The surface this binder covers is formed mainly by two helices of a cytochrome c domain-containing protein, along with the loops beside them. Valine, alanine and leucine side chains lie there among serines, a threonine and several charged residues. Facing them is a minibinder of 73 residues, folded into three helices.

Here is the target: MQLPAEAVAATVLIEVVRISALPTRRGVPYPGPVVAHWAGSEADAALVLIESLPGSEQHRCGFSPGWSIRAYGDSLDLALFEAAFCFTCHEVRMQGPAVPPALATQFFDPGALSAQTLLSLFRKAAP

And here is our starting binder: MSIEELLEELLRRLELFLAAGAATKEEVRQILLEFLRSLNGRRVSPEDPEAQEFRSAVIAIYSRFQRKAERSQ

The two are predicted to dock like this:
């Protein structure tokens, strides 16, 4: 999977959101409680893990994301990007000022070790 | 090859890379990314302890890199 490289390099903090609903409009953060914060080596590990996700073919699915990450640089006022993960749809939707349109929707192989590892991270954050 | 054996090999590569010159955060990230991608054929279930072991291993590698970067500051 591809992430916005400059935003990844600038990330110092990740908020993990347990998504409660879809946002009311495009560009609005996914609603839900922040259930974890990843910083330092945890943030770096999470981002490399996400980027390692093997791509898969696009398919039809009702996007129903369970978790998102919000990545922050030096300013906590605005996330560099948010990535919402649907493990049922094997789909990631990204939004934010650092996200080019070509990266906004991507599909991944949910059976891969990296995908199941990421899911275990999310489940640990929100048991 | 076990996850522990793969980690030993990865750590060996990172130590040699760091010894050869100053490693940037981006260079370490690319090495880890290539390693993780080499494991993409490995299939696990969501409850598999292998996924937990793998997560812990990736964090441990980044922690070792972070400590070396702090010493060069």
């Amino acid at each position: 999977m591809q992430l916005p490289a400059e935003a990844v390099a600038a990330t110092v903090l990740i908020e993990v959101v347990r998504i409660s609903a879809l946002p009311t409009r495009r560009g609005v953060p996914y609603p839900g409680p922040v259930v974890a914060h990843w910083a330092g080596s945890e943030a770096d590990a999470a981002l490399v893990l996400i980027e390692s996700l093997p791509g898969s073919e696009q398919h039809r699915c009702g996007f129903s994301p369970g978790w998102s990450i919000r990545a922050y640089g030096d300013s906590l006022d605005l996330a560099l990007f948010e990535a919402a993960f649907c493990f049922t749809c094997h789909e990631v939707r990204m939004q934010g000022p650092a996200v080019p349109p070509a990266l906004a929707t991507q599909f991944f192989d949910p059976g891969a070790l990296s995908a199941q590892t990421l899911l275990s991270l999310f489940r640990k954050a929100a048991p | 090859m076990s996850i522990e054996e793969l980690l030993e090999e990865l750590l060996r590569r990172l130590e040699l890379f760091l010894a050869a010159g100053a490693a940037t955060k981006e260079e370490v990230r690319q090495i880890l990314l290539e390693f993780l991608r080499s494991l993409n054929g490995r299939r696990v279930s969501p409850e598999d302890p292998e996924a937990q072991e793998f997560r812990s291993a990736v964090i441990a590698i980044y922690s070792r890199f972070q400590r070396k970067a702090e010493r060069s500051q």

Every structure and binding outcome we discuss is computed, and none is measured. Each variant is made from the working design, the best so far, and compared with it. Mutations are always in the binder.

We begin with R37L and V58P. The arginine, in helix 2, rests against target S52, and the valine, in helix 3, grazes target A45. This pair is predicted to diminish binding greatly, and the variant cannot be placed reliably on the target. Proline inside a helix breaks backbone hydrogen bonding, which makes it the natural suspect, though the two mutations are not separated.

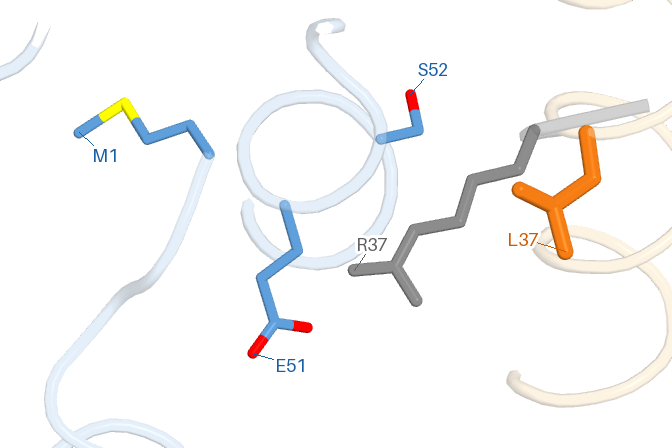
R37L near target M1, E51 and S52, with the old side chain in gray, the new one in orange and target residues in blue. The close-ups each come from a single predicted structure, whose polar contacts are dashed; the text counts only contacts that most of the models share.

Y62K replaces a helix 3 tyrosine that lies across target S41, D44 and A45. The mutation is predicted to diminish binding. No dependable arrangement of the complex emerges, so we have no new contacts to inspect. Lysine could in principle pair with the aspartate, but it probably cannot replace the broad face of a ring.

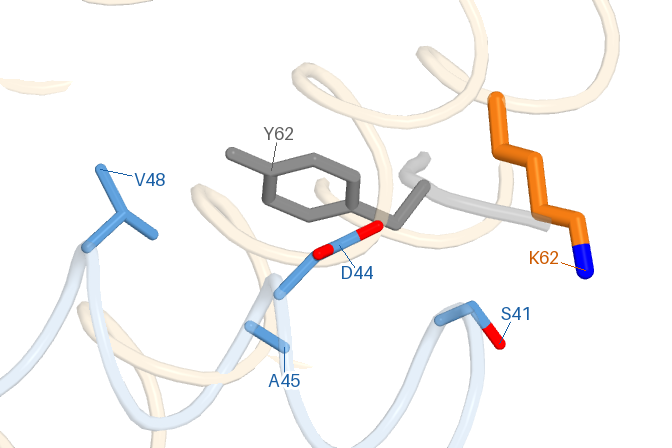
Y62K laid onto the earlier design's pose, beside target S41, D44, A45 and V48.

Also in helix 3, R55M changes an arginine that touches target T117 and L121, close to the positive charge of target K124. It is predicted to boost binding. Methionine keeps the threonine and leucine contacts and reaches target A45 and L49, while binder L36 also gains L49. A flexible, nonpolar chain plausibly fits between the target helices while removing a charge repulsion. We carry R55M forward.

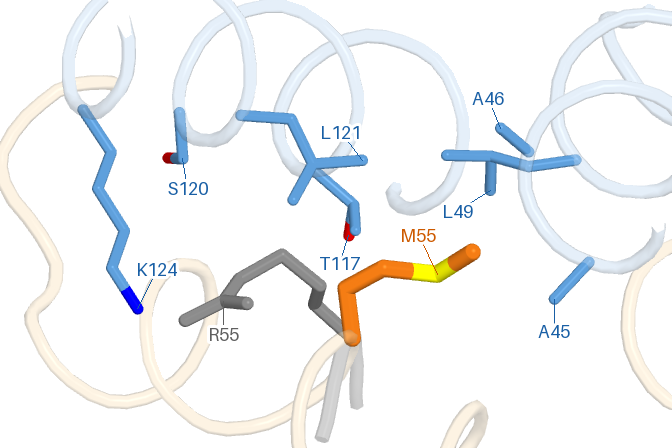
R55M among target A45, L49, T117, L121 and K124.

Now take V44P with S63M. The loop valine meets target L113 and Q116, and the helix 3 serine only skims target S41. Predicted binding is essentially unchanged. Proline keeps the valine's partners and methionine settles against S41, with no evident net benefit, so the working design stays as it is.

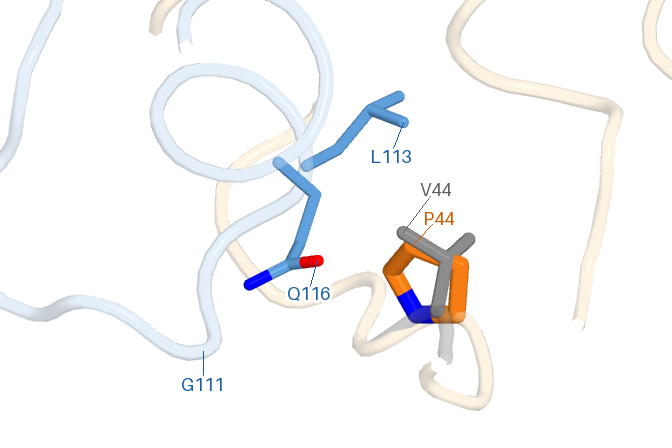
V44P beside target G111, L113 and Q116.

The next variant combines R29K, L32Q and F54M. In helix 2, R29 and L32 both contact target V48, and the arginine forms a salt bridge with target E51. In helix 3, F54 covers target L113 and T117. Together the mutations are predicted to diminish binding sharply. Lysine preserves the arginine's contacts, but glutamine hardly reaches V48 and methionine only brushes L113, so lost hydrophobic packing is the likely cost.

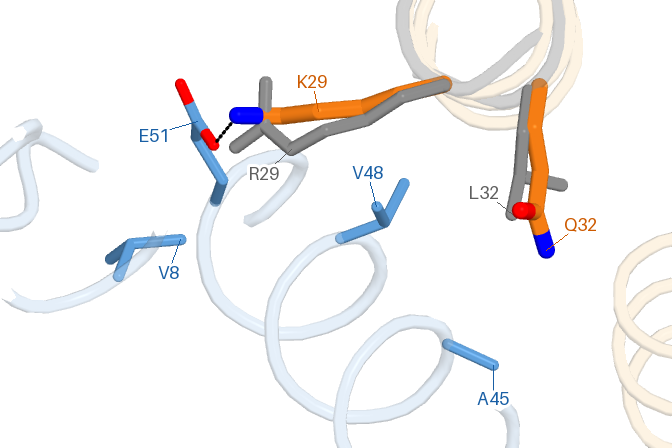
R29K and L32Q with target V8, A45, V48 and E51.

Consider L32D, P46V and S56A. The leucine sits on target V48, the loop proline on target Q116, and the helix 3 serine just reaches target K124. We get a large predicted drop in binding. Valine makes a backbone hydrogen bond to Q116 and meets target L119, S120 and R123, but alanine has no stable partner and aspartate nearly loses V48. Putting a charge beside that nonpolar residue may outweigh anything the loop gains.

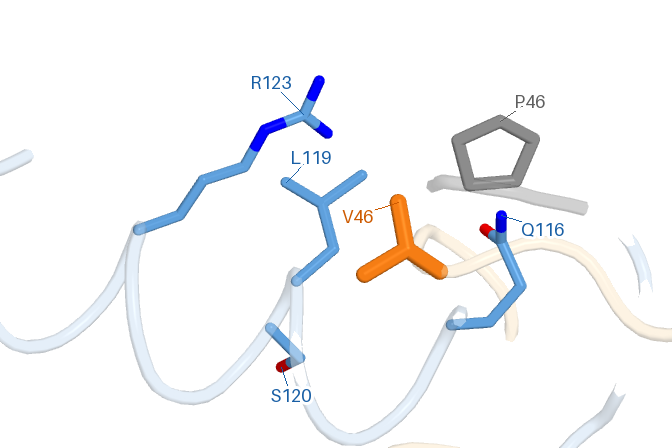
P46V with target Q116, L119, S120 and R123.

L33K, R42V and P46T arrive together. L33, in helix 2, spans target V48, E51 and S52. In the binder's loop, R42 shares a backbone hydrogen bond with target L113, and P46 touches target Q116. This set is predicted to diminish binding severely. Lysine retains V48 and forms a salt bridge with E51, yet the backbone bond disappears and threonine finds no lasting contact. A loosened loop is one plausible explanation.

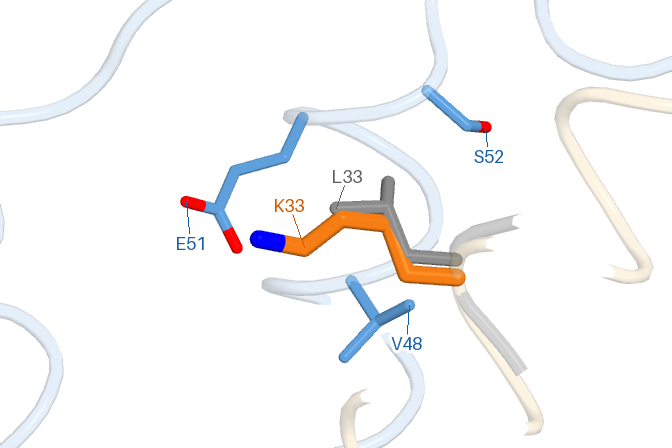
L33K facing target V48, E51 and S52.

What about L39F with Q52Y? The helix 2 leucine contacts target L113, and the helix 3 glutamine contacts target S120. The pair is predicted to diminish binding. Phenylalanine stays on L113 and tyrosine extends to target L121 and K124, but binder N40 loses its hydrogen bonds to target S52 and S114. The added bulk may pull those polar groups apart.

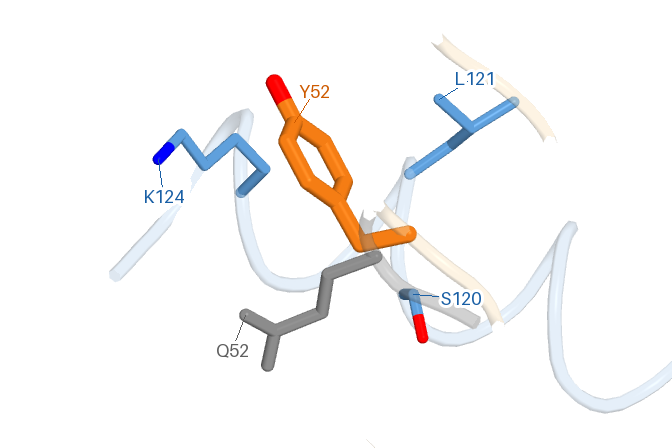
Q52Y alongside target S120, L121 and K124.

We turn to R43G, S63M and Q66R. The loop arginine forms a salt bridge with target D109. In helix 3, S63 and Q66 lightly touch target S41, and the glutamine also grazes target D44. The combination is predicted to boost binding. Glycine gives up the bridge, methionine lies against target S41 and E42, and the new arginine meets S41 and pairs with D44.

The binder also shifts: its N40 takes over from its R42 in bonding to the backbone of target L113, and its Q52 bonds to target T117. Firmer anchoring of helix 3 may explain the gain, though we cannot credit any single mutation. All three enter the working design.

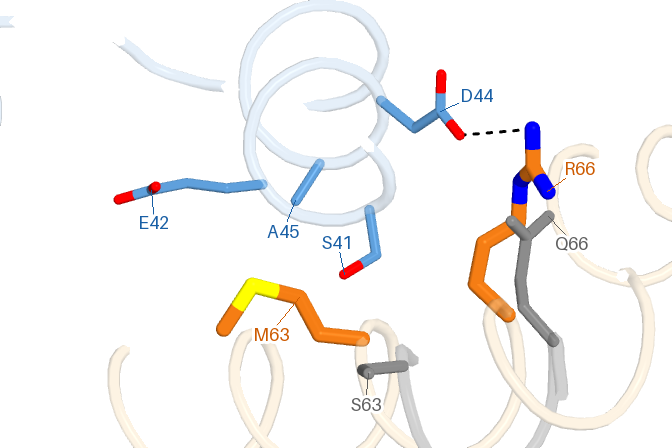
S63M and Q66R with target S41, E42, D44 and A45.

Staying on helix 3, we have Y62F and R67D. The tyrosine rests on target D44 and A45, and the arginine hydrogen bonds to target S41. Here the prediction is a boost in binding. Both replacements keep those interactions, and binder R37 regains target S52, so the contacts offer little explanation. Evidently the tyrosine hydroxyl is dispensable in this setting. We keep both mutations.

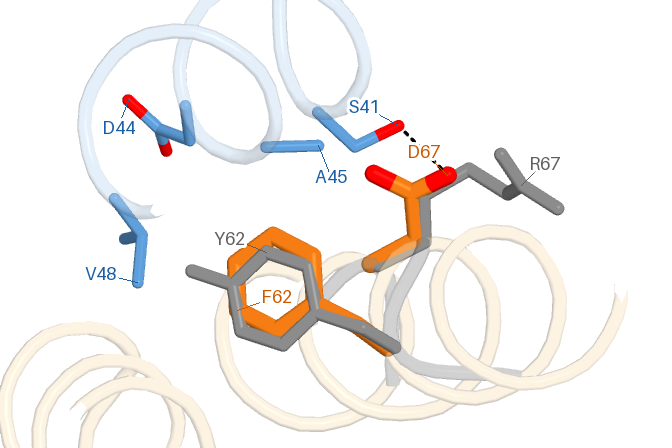
Y62F and R67D near target S41, D44, A45 and V48.

L33Y and M55F introduce two rings. The leucine touches target V48, E51 and S52, while the methionine by now lies against target L113 and T117. Predicted binding is greatly diminished. Tyrosine loses V48, phenylalanine moves to target A45, A46, L49 and L121, and binder Q52 loses its bond to T117. The rigid rings may force a poorer overall fit, even as one finds new neighbors.

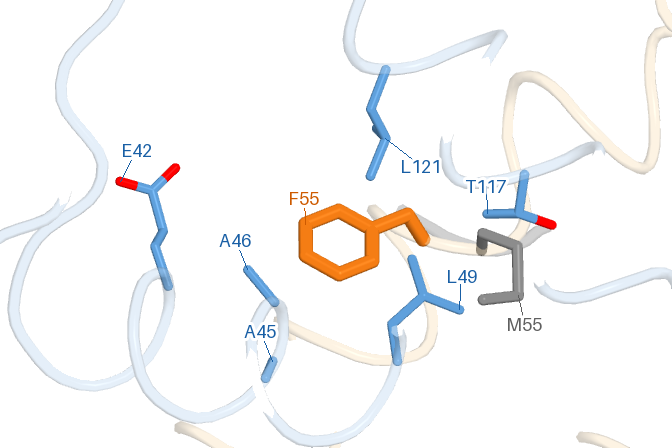
M55F, with the old binder laid onto the new pose, among target A45, A46, L49, T117 and L121.

Next come L33V, L36N and P46A. Both helix 2 leucines contact target V48 and S52, with L33 also on target E51 and L36 on target L49. The proline meets target L113 and Q116. These mutations are predicted to diminish binding by a wide margin. Valine loses S52, alanine loses L113, and asparagine hydrogen bonds to S52 but leaves V48 and L49. Reduced nonpolar coverage seems the common theme.

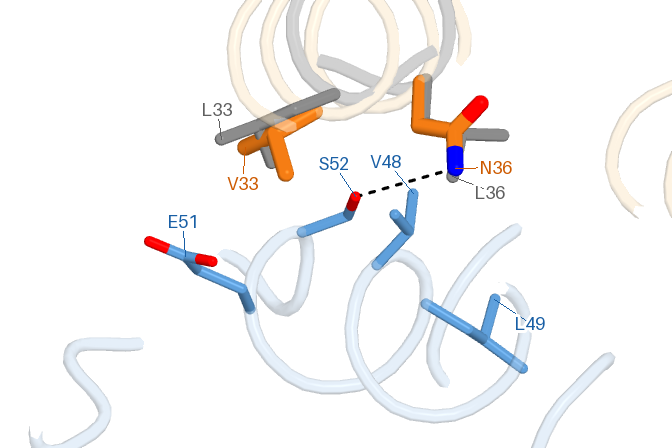
L36N and L33V beside target V48, L49, E51 and S52.

Now we see L36N alone, replacing the leucine that covers target V48, L49 and S52. By itself it is predicted to diminish binding steeply. Asparagine again bonds to the serine and abandons the two hydrophobic residues, and binder L32 slips off V48 too. This mutation could account for much of the previous result, and it suggests that a hydrogen bond is poor compensation for buried leucine here.

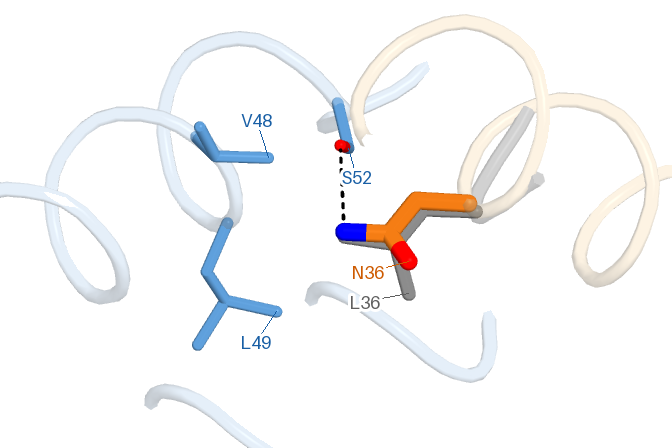
L36N with target V48, L49 and S52.

Back in helix 3, F62H comes with R66N. The phenylalanine lies over target D44 and A45, and the arginine touches target S41 and forms a salt bridge with D44. The two are predicted to diminish binding. Histidine keeps the ring's partners and adds target V48, while asparagine offers D44 a hydrogen bond in place of the bridge. The lost charge pair, the more polar ring or both may be responsible.

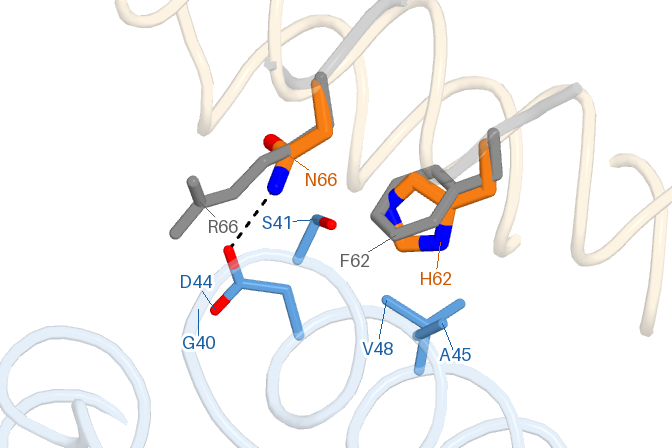
F62H and R66N with target S41, D44, A45 and V48.

L32F and L33Q alter neighboring leucines. Both touch target V48, and the second also reaches target E51 and S52. Binding is predicted to hold about steady. Phenylalanine keeps V48 and adds target A45, while glutamine retains only V48. A gain at one position may offset a loss at the other, and neither mutation is adopted.

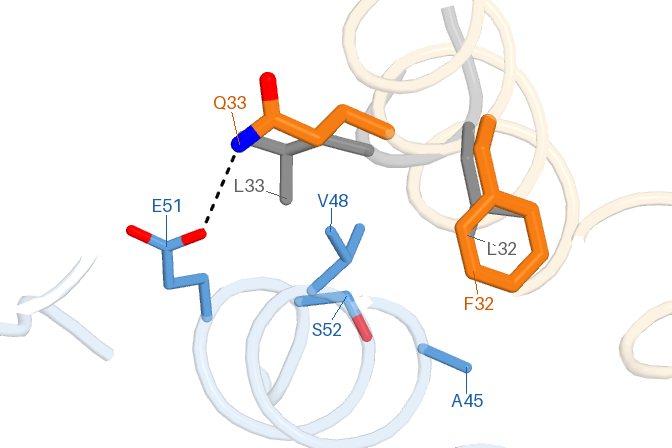
L33Q and L32F against target A45, V48, E51 and S52.

L36E puts glutamate where leucine meets target V48, L49 and S52. The change is predicted to diminish binding drastically, and the binder has no trustworthy placement. Burying a carboxylate against valine and leucine would cost it its surrounding water, an explanation consistent with what we saw for asparagine.

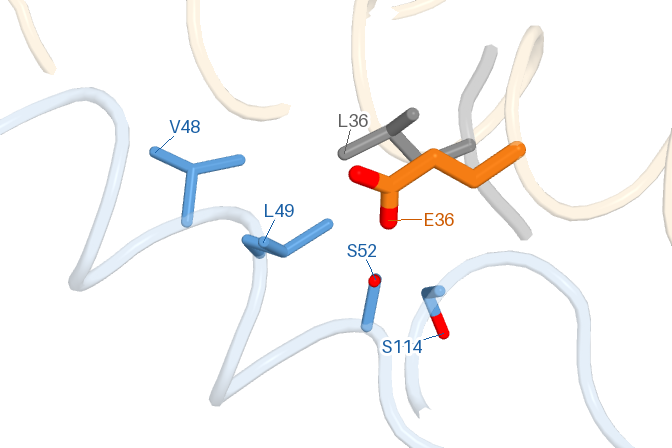
L36E laid onto the earlier design's pose, near target V48, L49, S52 and S114.

Now E4K is paired with V44P. The glutamate, in helix 1, has no regular partner on the target, and the loop valine touches target L113. This variant is predicted to boost binding. Lysine likewise finds no partner and proline stays on L113, while binder F54 regains L113 and binder R37 loses target S52. These contacts explain little. Proline may stiffen the loop, which now has a glycine next door, but the earlier variant containing it showed no gain, and lysine could contribute indirectly. Both mutations join the working design.

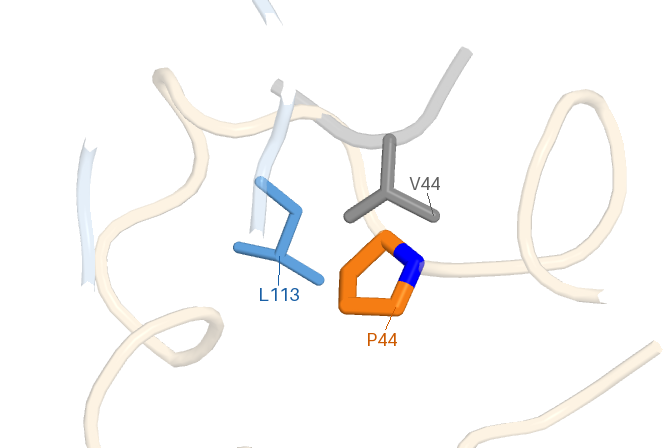
V44P next to target L113.

R29K, L36K and R37N all fall in helix 2. R29 now bridges to target D44 and touches target V48, L36 covers target V48, L49 and S52, and R37 skims target M1, E51 and S52. The trio is predicted to diminish binding greatly, leaving no reliable picture of the complex. Given the other replacements of L36, a charge at that position is the likeliest cause.

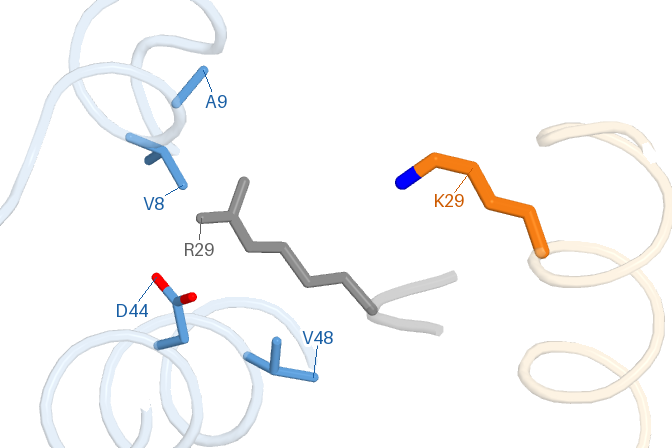
R29K laid onto the earlier design's pose, with target V8, A9, D44 and V48.

R71A shortens a helix 3 arginine that makes no consistent contact with the target. Predicted binding stays about the same. Alanine makes none either, as we might expect away from the interface, and the mutation is not kept.

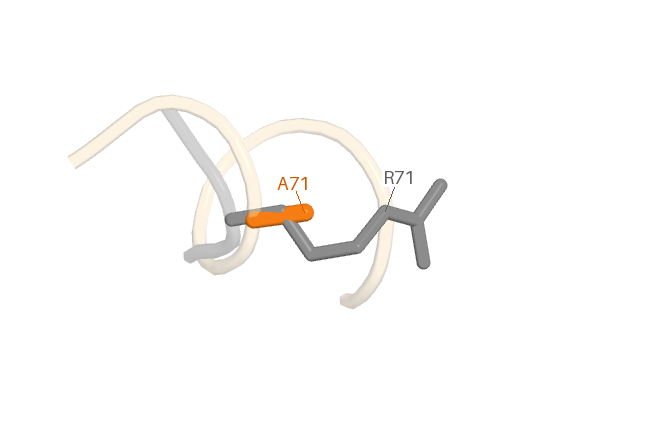
R71A, with no target residue close enough to be drawn.

The best design overall therefore carries E4K, R43G, V44P, R55M, Y62F, S63M, Q66R and R67D. It is predicted to bind far better than the starting binder, and its interface is modelled with confidence.

Here is its sequence: MSIKELLEELLRRLELFLAAGAATKEEVRQILLEFLRSLNGRGPSPEDPEAQEFMSAVIAIFMRFRDKAERSQ

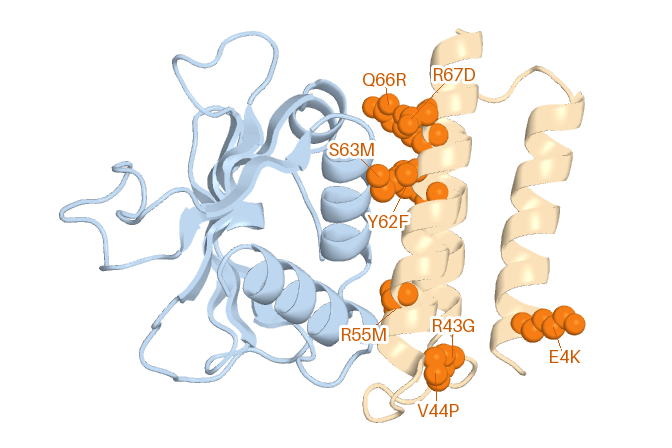
The whole final complex, with the target in pale blue, the binder in pale orange and side chains that differ from the start as orange spheres.

So what does this target want from a binder? The predictions favor nonpolar cover for target V48 and L49, supplied by binder L32, L33 and L36. The evidence is clearest at position 36, where asparagine or glutamate alone causes a large predicted loss. Positions 32 and 33 tolerate phenylalanine and glutamine as a pair. Over target L113, Q116 and T117, the favored design places binder P44, P46, F54 and a flexible M55, with binder Q52 hydrogen bonding to the threonine.

Around target S41, E42, D44 and A45, the predictions favor a nonpolar ring at binder position 62, methionine at 63 and a hydrogen bonding partner at 67, with binder R29 and R66 pairing with D44, though most of these were changed only in combination. They argue against polar or charged side chains at 32 and 36, lysine at 62, and bulky rings at 33 and 55 together. Above all, they discourage giving up hydrophobic packing to gain a hydrogen bond.